Substitutions in a Nanobody Directed at a Scytonemataceae Lipoprotein

The target is a lipoprotein from Scytonemataceae, possibly one domain of the full sequence: MVSVKKSLCLNYAIALLYLLTSCSVPYQTVRIKDVRKLENINISKASSQGNIHSISIRGTGKLDGTANIGLIVDGKLYKSEKAHNSINFKWDNDWYSNTAVIRYSPIDVKSGELTIDYRFHN

The starting nanobody, numbered sequentially along the chain: QVQLQESGGGLVQPGGSLRLSCAASGSLSSIFQIGWYRQVPGKERELVATIIGETDPNFADSARGRFTISRGNAKNTVYLQMNNLKPEDTAVYYCWSVGLTPSGEETWGQGTQVTVSS

Every structure and every effect on binding described here comes from computational prediction, and none has been measured in a laboratory.

The first variant carries a single CDR3 substitution, S103D, and ranks about the same as the starting design, so the starting design remains the template. In the template, S103 makes a backbone hydrogen bond to the target's N40, and D103 makes the same bond. The one other change is that the binder's F32 no longer packs against I72 of the target. Because residue 103 meets the target through its backbone, the new side chain, although charged, probably has little to act on.

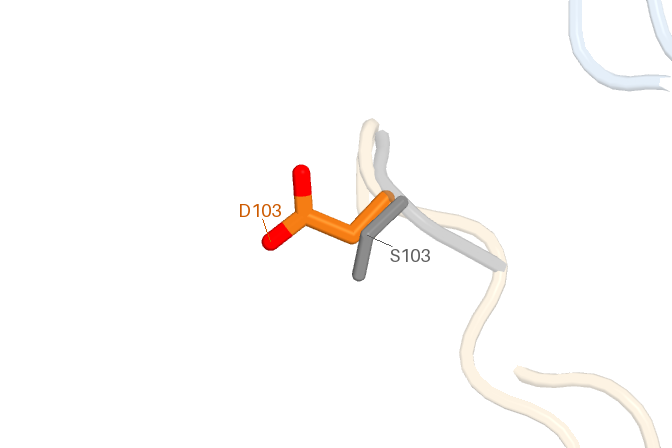
Close-up of S103D, with the old side chain in gray and the new one in orange; target residues are blue in these views, but none is close enough to be drawn here. Here and below, any dashes link polar atoms that lie close in one sampled model; a bond that most other predictions lack is treated as absent in the text.

The next variant, N58Y in CDR2, ranks better than the template and replaces it. N58 hydrogen-bonds to the target's K82 and packs against I107. Y58 gives up the bond to K82, but it packs against T66, I107 and D108 and hydrogen-bonds to D108. Nearby, F32 shifts its packing from I72 to N68, I69 and G70, while the binder's A60 and D61 lose contacts with D108. A likely reason for the gain is that tyrosine offers a broad aromatic surface and still has a hydroxyl for hydrogen bonding.

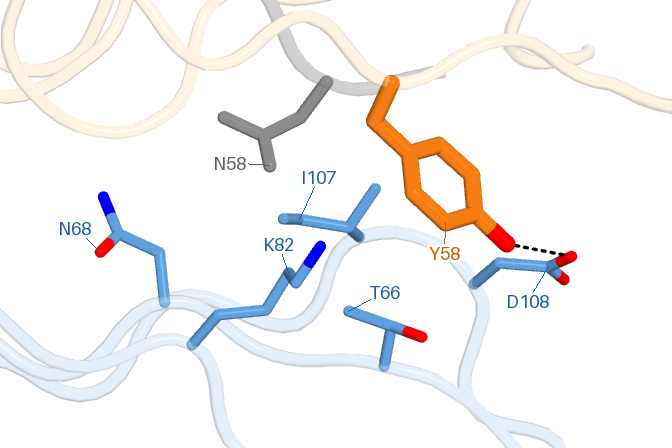
Close-up of N58Y, with the target's T66, N68, K82, I107 and D108 drawn.

L100G, in CDR3, is predicted to impair binding severely, and the template keeps its leucine. L100 packs against the target's I72, K76 and L77. G100 makes only marginal contact with I72, G75, K76 and R103. Glycine has no side chain to bury, so the loss of hydrophobic packing is the probable cause.

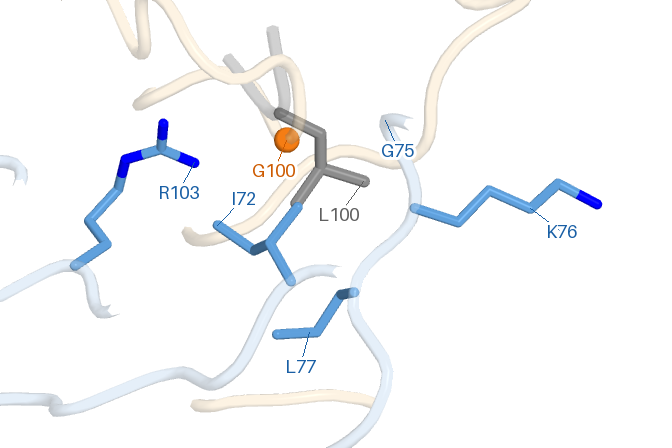
Close-up of L100G, with the target's I72, G75, K76, L77 and R103 drawn.

Three CDR1 substitutions come together in the next variant: I31T, F32L and Q33N. Predicted affinity increases, and all three are carried into the template. I31 has no lasting contact with the target, and T31 only grazes L77. F32 packs against N68, I69, G70, L77, R103 and S105, whereas L32 packs against just N68, L77 and R103 but adds a backbone hydrogen bond to N68. Q33 hydrogen-bonds to N68 and S105; N33 keeps the bond to S105 and the packing on I107. Elsewhere, the binder's Y37 now hydrogen-bonds to the backbone of I107, L47 packs against D108, and Y58 adds a hydrogen bond to T66. Leucine is still hydrophobic and asparagine still carries an amide, so the loop may keep its chemistry in a smaller form. Which substitution brings the benefit cannot be told.

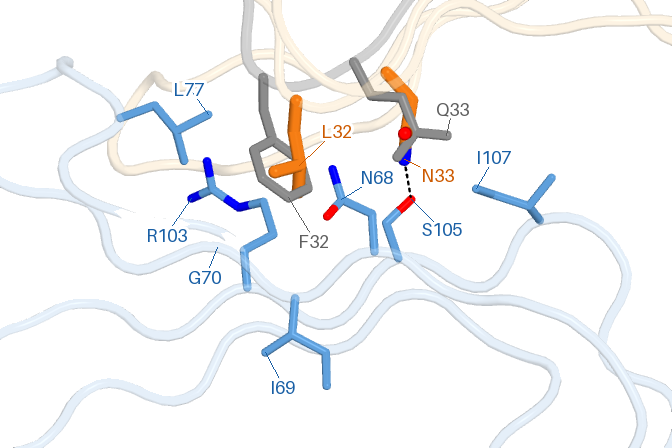
Close-up of F32L and Q33N, with the target's N68, I69, G70, L77, R103, S105 and I107 drawn.

L32A and G53M, in CDR1 and CDR2, are combined with S103D in CDR3, and the variant ranks far worse. The template is unchanged. The model no longer finds a dependable placement for the binder, so no new contacts can be read. In the template, L32 packs against N68, L77 and R103, G53 lies at the edge of N68, and S103 bonds to N40 through its backbone. S103D made little difference in the starting design, which turns suspicion toward the other two. Alanine leaves much less hydrophobic surface than leucine, a plausible but unproven reason for the loss.

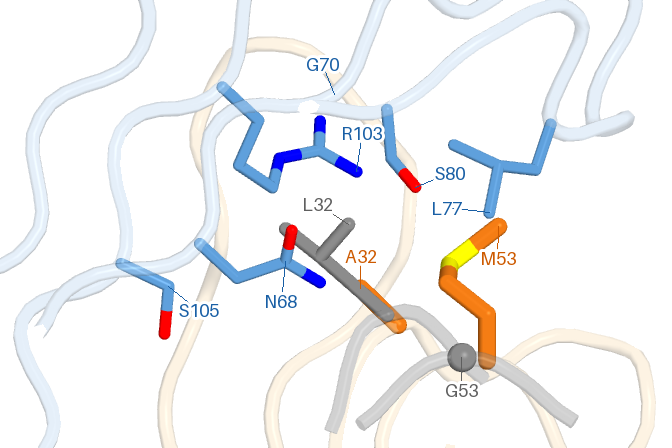
Close-up of L32A and G53M laid onto the template's pose, with the target's N68, G70, L77, S80, R103 and S105 drawn.

The next variant joins T50S in CDR2 to G99R and G104S in CDR3. It shows a large predicted loss, and none of the three is kept. T50 packs against the target's I107, G99 makes a backbone hydrogen bond to R103, and G104 sits at the fringe of L38, N40 and R103. With the substitutions in place, the predicted position of the binder becomes unreliable. One possible reason is that G99R sets a bulky positive side chain near R103, which is also positive, but the three effects cannot be separated.

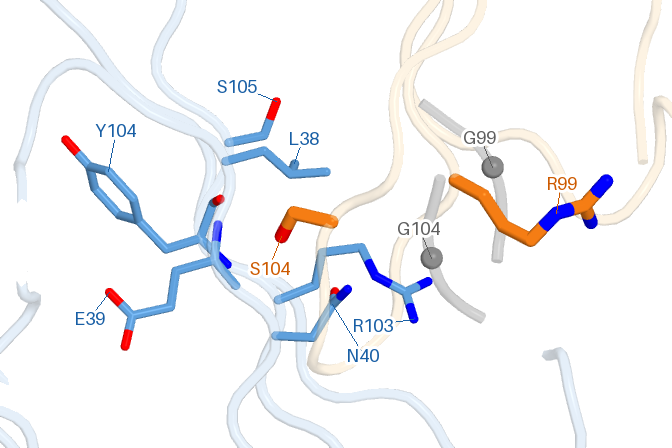
Close-up of G104S and G99R laid onto the template's pose, with the target's L38, E39, N40, R103, Y104 and S105 drawn.

Y58L, L100M and S103H are made together, and the result ranks far below the template, which stands. Y58 hydrogen-bonds to T66 and D108 and packs against T66, I107 and D108; L58 retains only the packing on T66 and I107. M100 gives up the packing on I72, K76 and L77 for a marginal touch on G75, and H103 loses the backbone bond to N40. Leucine has no hydroxyl to replace tyrosine's hydrogen bonds, which probably contributes, though the damage is shared among three positions.

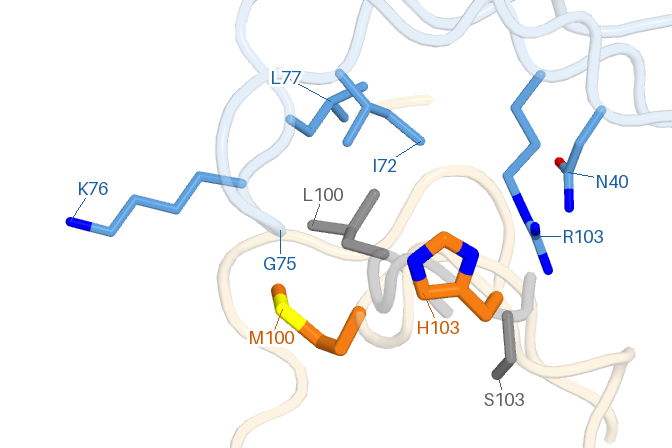
Close-up of L100M and S103H, with the target's N40, I72, G75, K76, L77 and R103 drawn.

P102I, a single change in CDR3, leaves the predicted ranking essentially level, and the template keeps its proline. P102 touches the target only lightly, at R103, and I102 does the same. The binder's L32 gains packing on S105, with no clear effect on the ranking. Position 102 appears too peripheral for this exchange of one nonpolar residue for another to matter much.

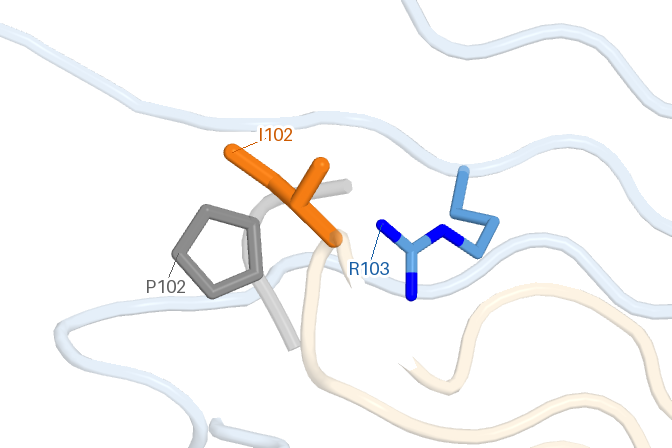
Close-up of P102I, with the target's R103 drawn.

N33S in CDR1 is paired with G99Q and E105V in CDR3. Predicted affinity decreases sharply, and the template is retained. N33 hydrogen-bonds to the target's S105 and packs against I107, G99 holds R103 through a backbone hydrogen bond, and E105 lies at the margin of L38. No trustworthy pose emerges for the variant, so the fate of these contacts is unknown. Serine is shorter than asparagine and may not reach as well, while glutamine adds bulk where glycine had none; either could be responsible.

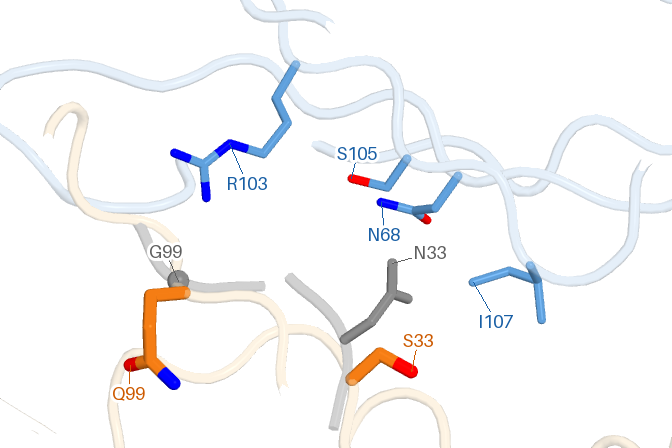
Close-up of N33S and G99Q, with the target's N68, R103, S105 and I107 drawn.

The next variant combines Y58F in CDR2 with L100H and T101V in CDR3, and it ranks far worse than the template, which is not replaced. Y58 brings its two hydrogen bonds and its packing, L100 its hydrophobic contacts with I72, K76 and L77, and T101 a backbone hydrogen bond to R103. The model cannot place the altered binder with confidence. Phenylalanine keeps the aromatic ring but lacks the hydroxyl, and histidine is more polar than leucine, so both changes are reasonable suspects.

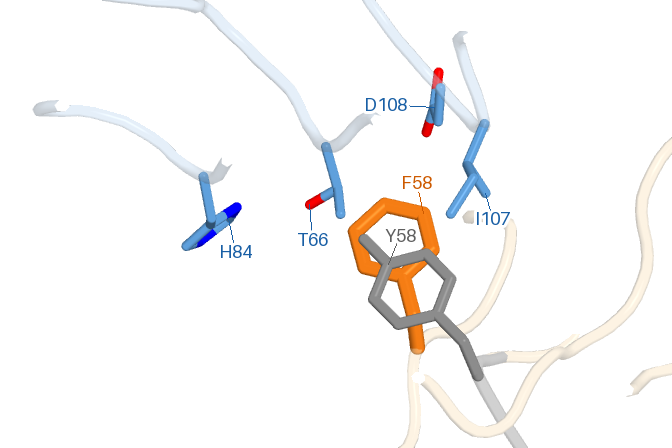
Close-up of Y58F, with the target's T66, H84, I107 and D108 drawn.

N33I in CDR1, I52V in CDR2 and G99A in CDR3 form the next variant. Binding is predicted to be much weaker, and the template holds. I33 still packs against I107 but loses the hydrogen bond to S105. I52 packs against N68, K82 and I107, whereas V52 reaches only N68. A99 preserves the backbone bond to R103, and P102 and G104 gain backbone bonds to N40 and R103. Against that, L32 loses its bond to N68 and its packing there, and Y58 loses its bond to D108. Isoleucine's side chain cannot hydrogen-bond and valine is smaller than isoleucine, which may explain part of the drop.

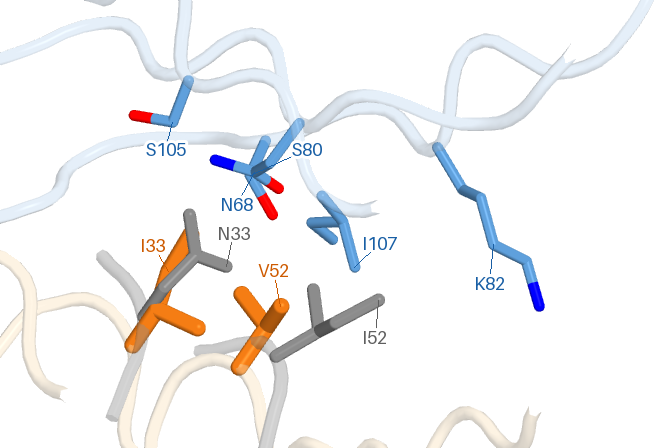
Close-up of I52V and N33I, with the target's N68, S80, K82, S105 and I107 drawn.

L100M, tested by itself, ranks worse than the template, though the fall is not as large as with L100G. The leucine stays. M100 has no stable contact with the target, so the packing on I72, K76 and L77 disappears. L47 also loses D108, and the backbone hydrogen bonds from G99 and T101 to R103 are gone, while N33 gains a bond to N68. Methionine is hydrophobic too, so the shape of the side chain may matter here as well as its polarity. The steeper drop when L100M came with Y58L and S103H suggests that those substitutions added to the harm.

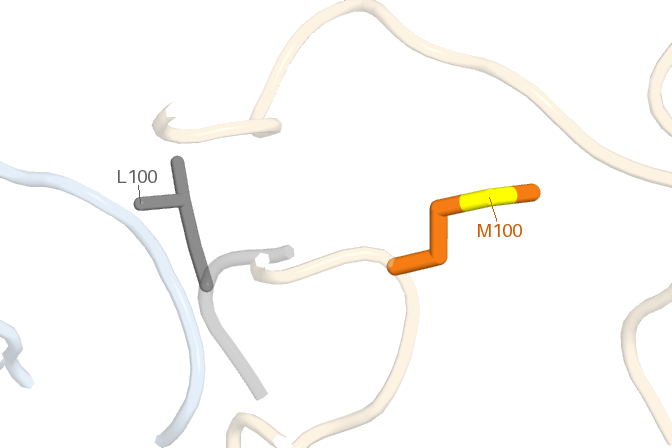
Close-up of L100M, with the old binder laid onto the new pose and no target residue close enough to be drawn.

The next variant brings together I52L in CDR2 and S103T and E105T in CDR3. It is predicted to improve binding, and all three substitutions enter the template. L52 packs against the same target residues as I52 did: N68, K82 and I107. T103 loses the backbone bond to N40. T105 packs against R103, where E105 had only brushed L38. In addition, N33 exchanges its packing on I107 for a hydrogen bond to N68, and W96 packs against I107. The new packing may outweigh the lost bond, but the contribution of each substitution remains open.

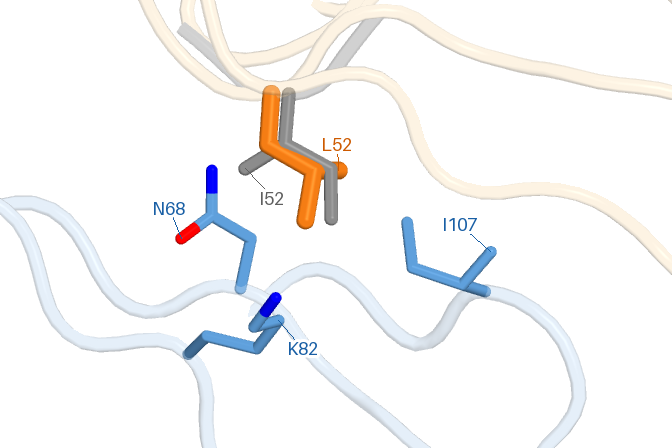
Close-up of I52L, with the target's N68, K82 and I107 drawn.

L32D in CDR1 is combined with L100I and P102E in CDR3. The variant falls far below the template, which remains in use. L32 and L100 both supply hydrophobic packing, the first on N68, L77 and R103 and the second on I72, K76 and L77, while P102 has only slight contact with R103. No reliable arrangement is predicted for the new side chains. A charged aspartate is a poor replacement for leucine beside L77, which may be one cause; the effects of L100I and P102E cannot be isolated.

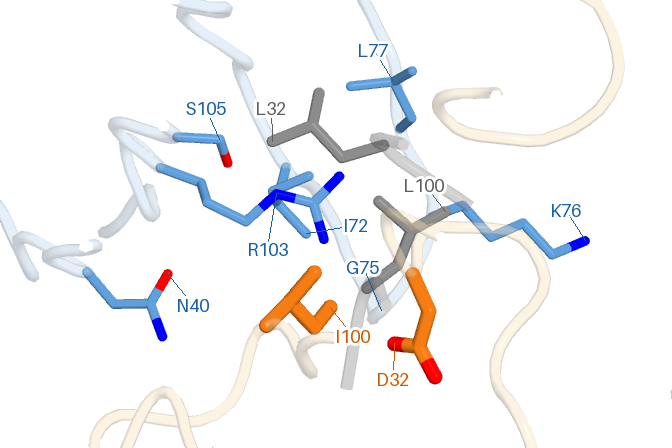
Close-up of L100I and L32D, with the target's N40, I72, G75, K76, L77, R103 and S105 drawn.

L52I and Y58V, both in CDR2, accompany L100D in CDR3. A large predicted loss follows, and the template does not change. L52I merely restores a residue that an earlier template carried, so it is unlikely to account for such a drop alone. Y58V removes both the aromatic ring and the hydroxyl, and L100D puts a charge where leucine had packed against I72 and L77. Since the binder has no dependable pose, the contacts cannot show which of these matters more.

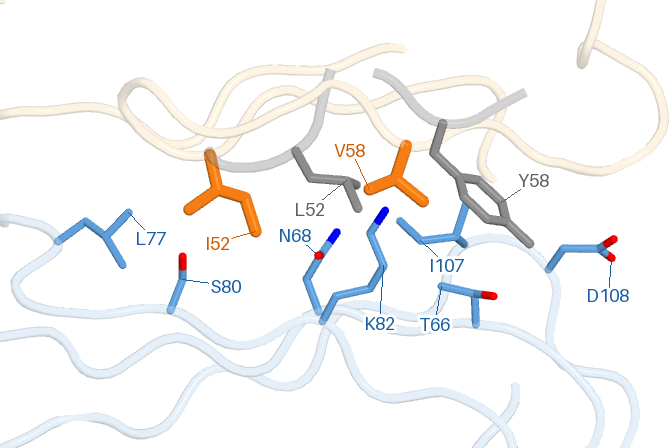
Close-up of Y58V and L52I, with the target's T66, N68, L77, S80, K82, I107 and D108 drawn.

Y58N, a lone substitution in CDR2, ranks far worse than the template, and the tyrosine is kept. Asparagine is the residue the starting design had here, and there it supported a readable interface. In the present template the pose is lost. Asparagine is smaller and not aromatic, so it probably cannot replace tyrosine's packing on T66, I107 and D108. Why the loss is so severe is not shown by the contacts, although the rest of the interface may now depend on Y58.

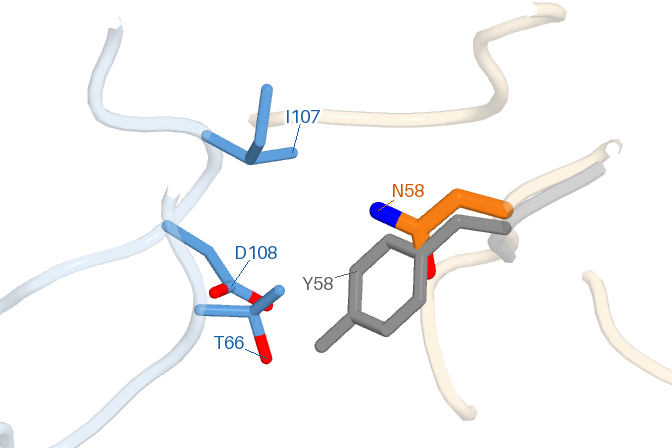
Close-up of Y58N laid onto the template's pose, with the target's T66, I107 and D108 drawn.

The best design overall is therefore the template that gained I52L, S103T and E105T. It also carries I31T, F32L, Q33N and N58Y, and it ranks far better than the starting design in the predictions.

The final nanobody: QVQLQESGGGLVQPGGSLRLSCAASGSLSSTLNIGWYRQVPGKERELVATILGETDPYFADSARGRFTISRGNAKNTVYLQMNNLKPEDTAVYYCWSVGLTPTGTETWGQGTQVTVSS

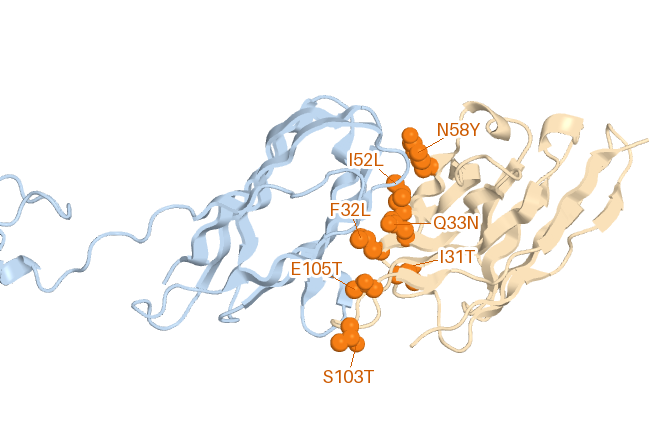
The whole final complex, with the target in pale blue, the binder in pale orange, and the side chains that differ from the start shown as orange spheres.

The predictions favor a binder that meets this target with a few well-placed hydrophobic side chains framed by hydrogen bonds. Position 100 calls for leucine, packed against the target's I72, K76 and L77. Glycine and methionine each ranked lower there on their own, and histidine, isoleucine and aspartate appeared only in combinations that failed in the predictions. Position 58 favors tyrosine, which joins aromatic packing on T66, I107 and D108 to hydrogen bonds with T66 and D108. Asparagine is clearly inferior in the improved design, and leucine, phenylalanine and valine are doubtful, since each was tried only alongside other changes.

In CDR1, leucine at 32 and asparagine at 33 suit the patch around N68, L77, R103 and S105. Alanine or aspartate at 32, and serine or isoleucine at 33, are best avoided, though none was tested alone. Position 52 needs a hydrophobic side chain long enough to reach N68, K82 and I107; leucine and isoleucine both do so, while valine reaches less. Glycine at 99 seems worth keeping for its backbone bond to R103, as every variant with arginine, glutamine or alanine there ranked far worse, always with other substitutions present.

Some positions look more forgiving. Aspartate at 103 and isoleucine at 102 changed little when tried singly, and threonine at 105 fits an improved design, packing against R103. The final model also shows D56 in a salt bridge with K82, a contact that no variant tested. Overall, the predictions advise against shrinking or charging the hydrophobic contacts at 32 and 100, and against giving up the tyrosine at 58.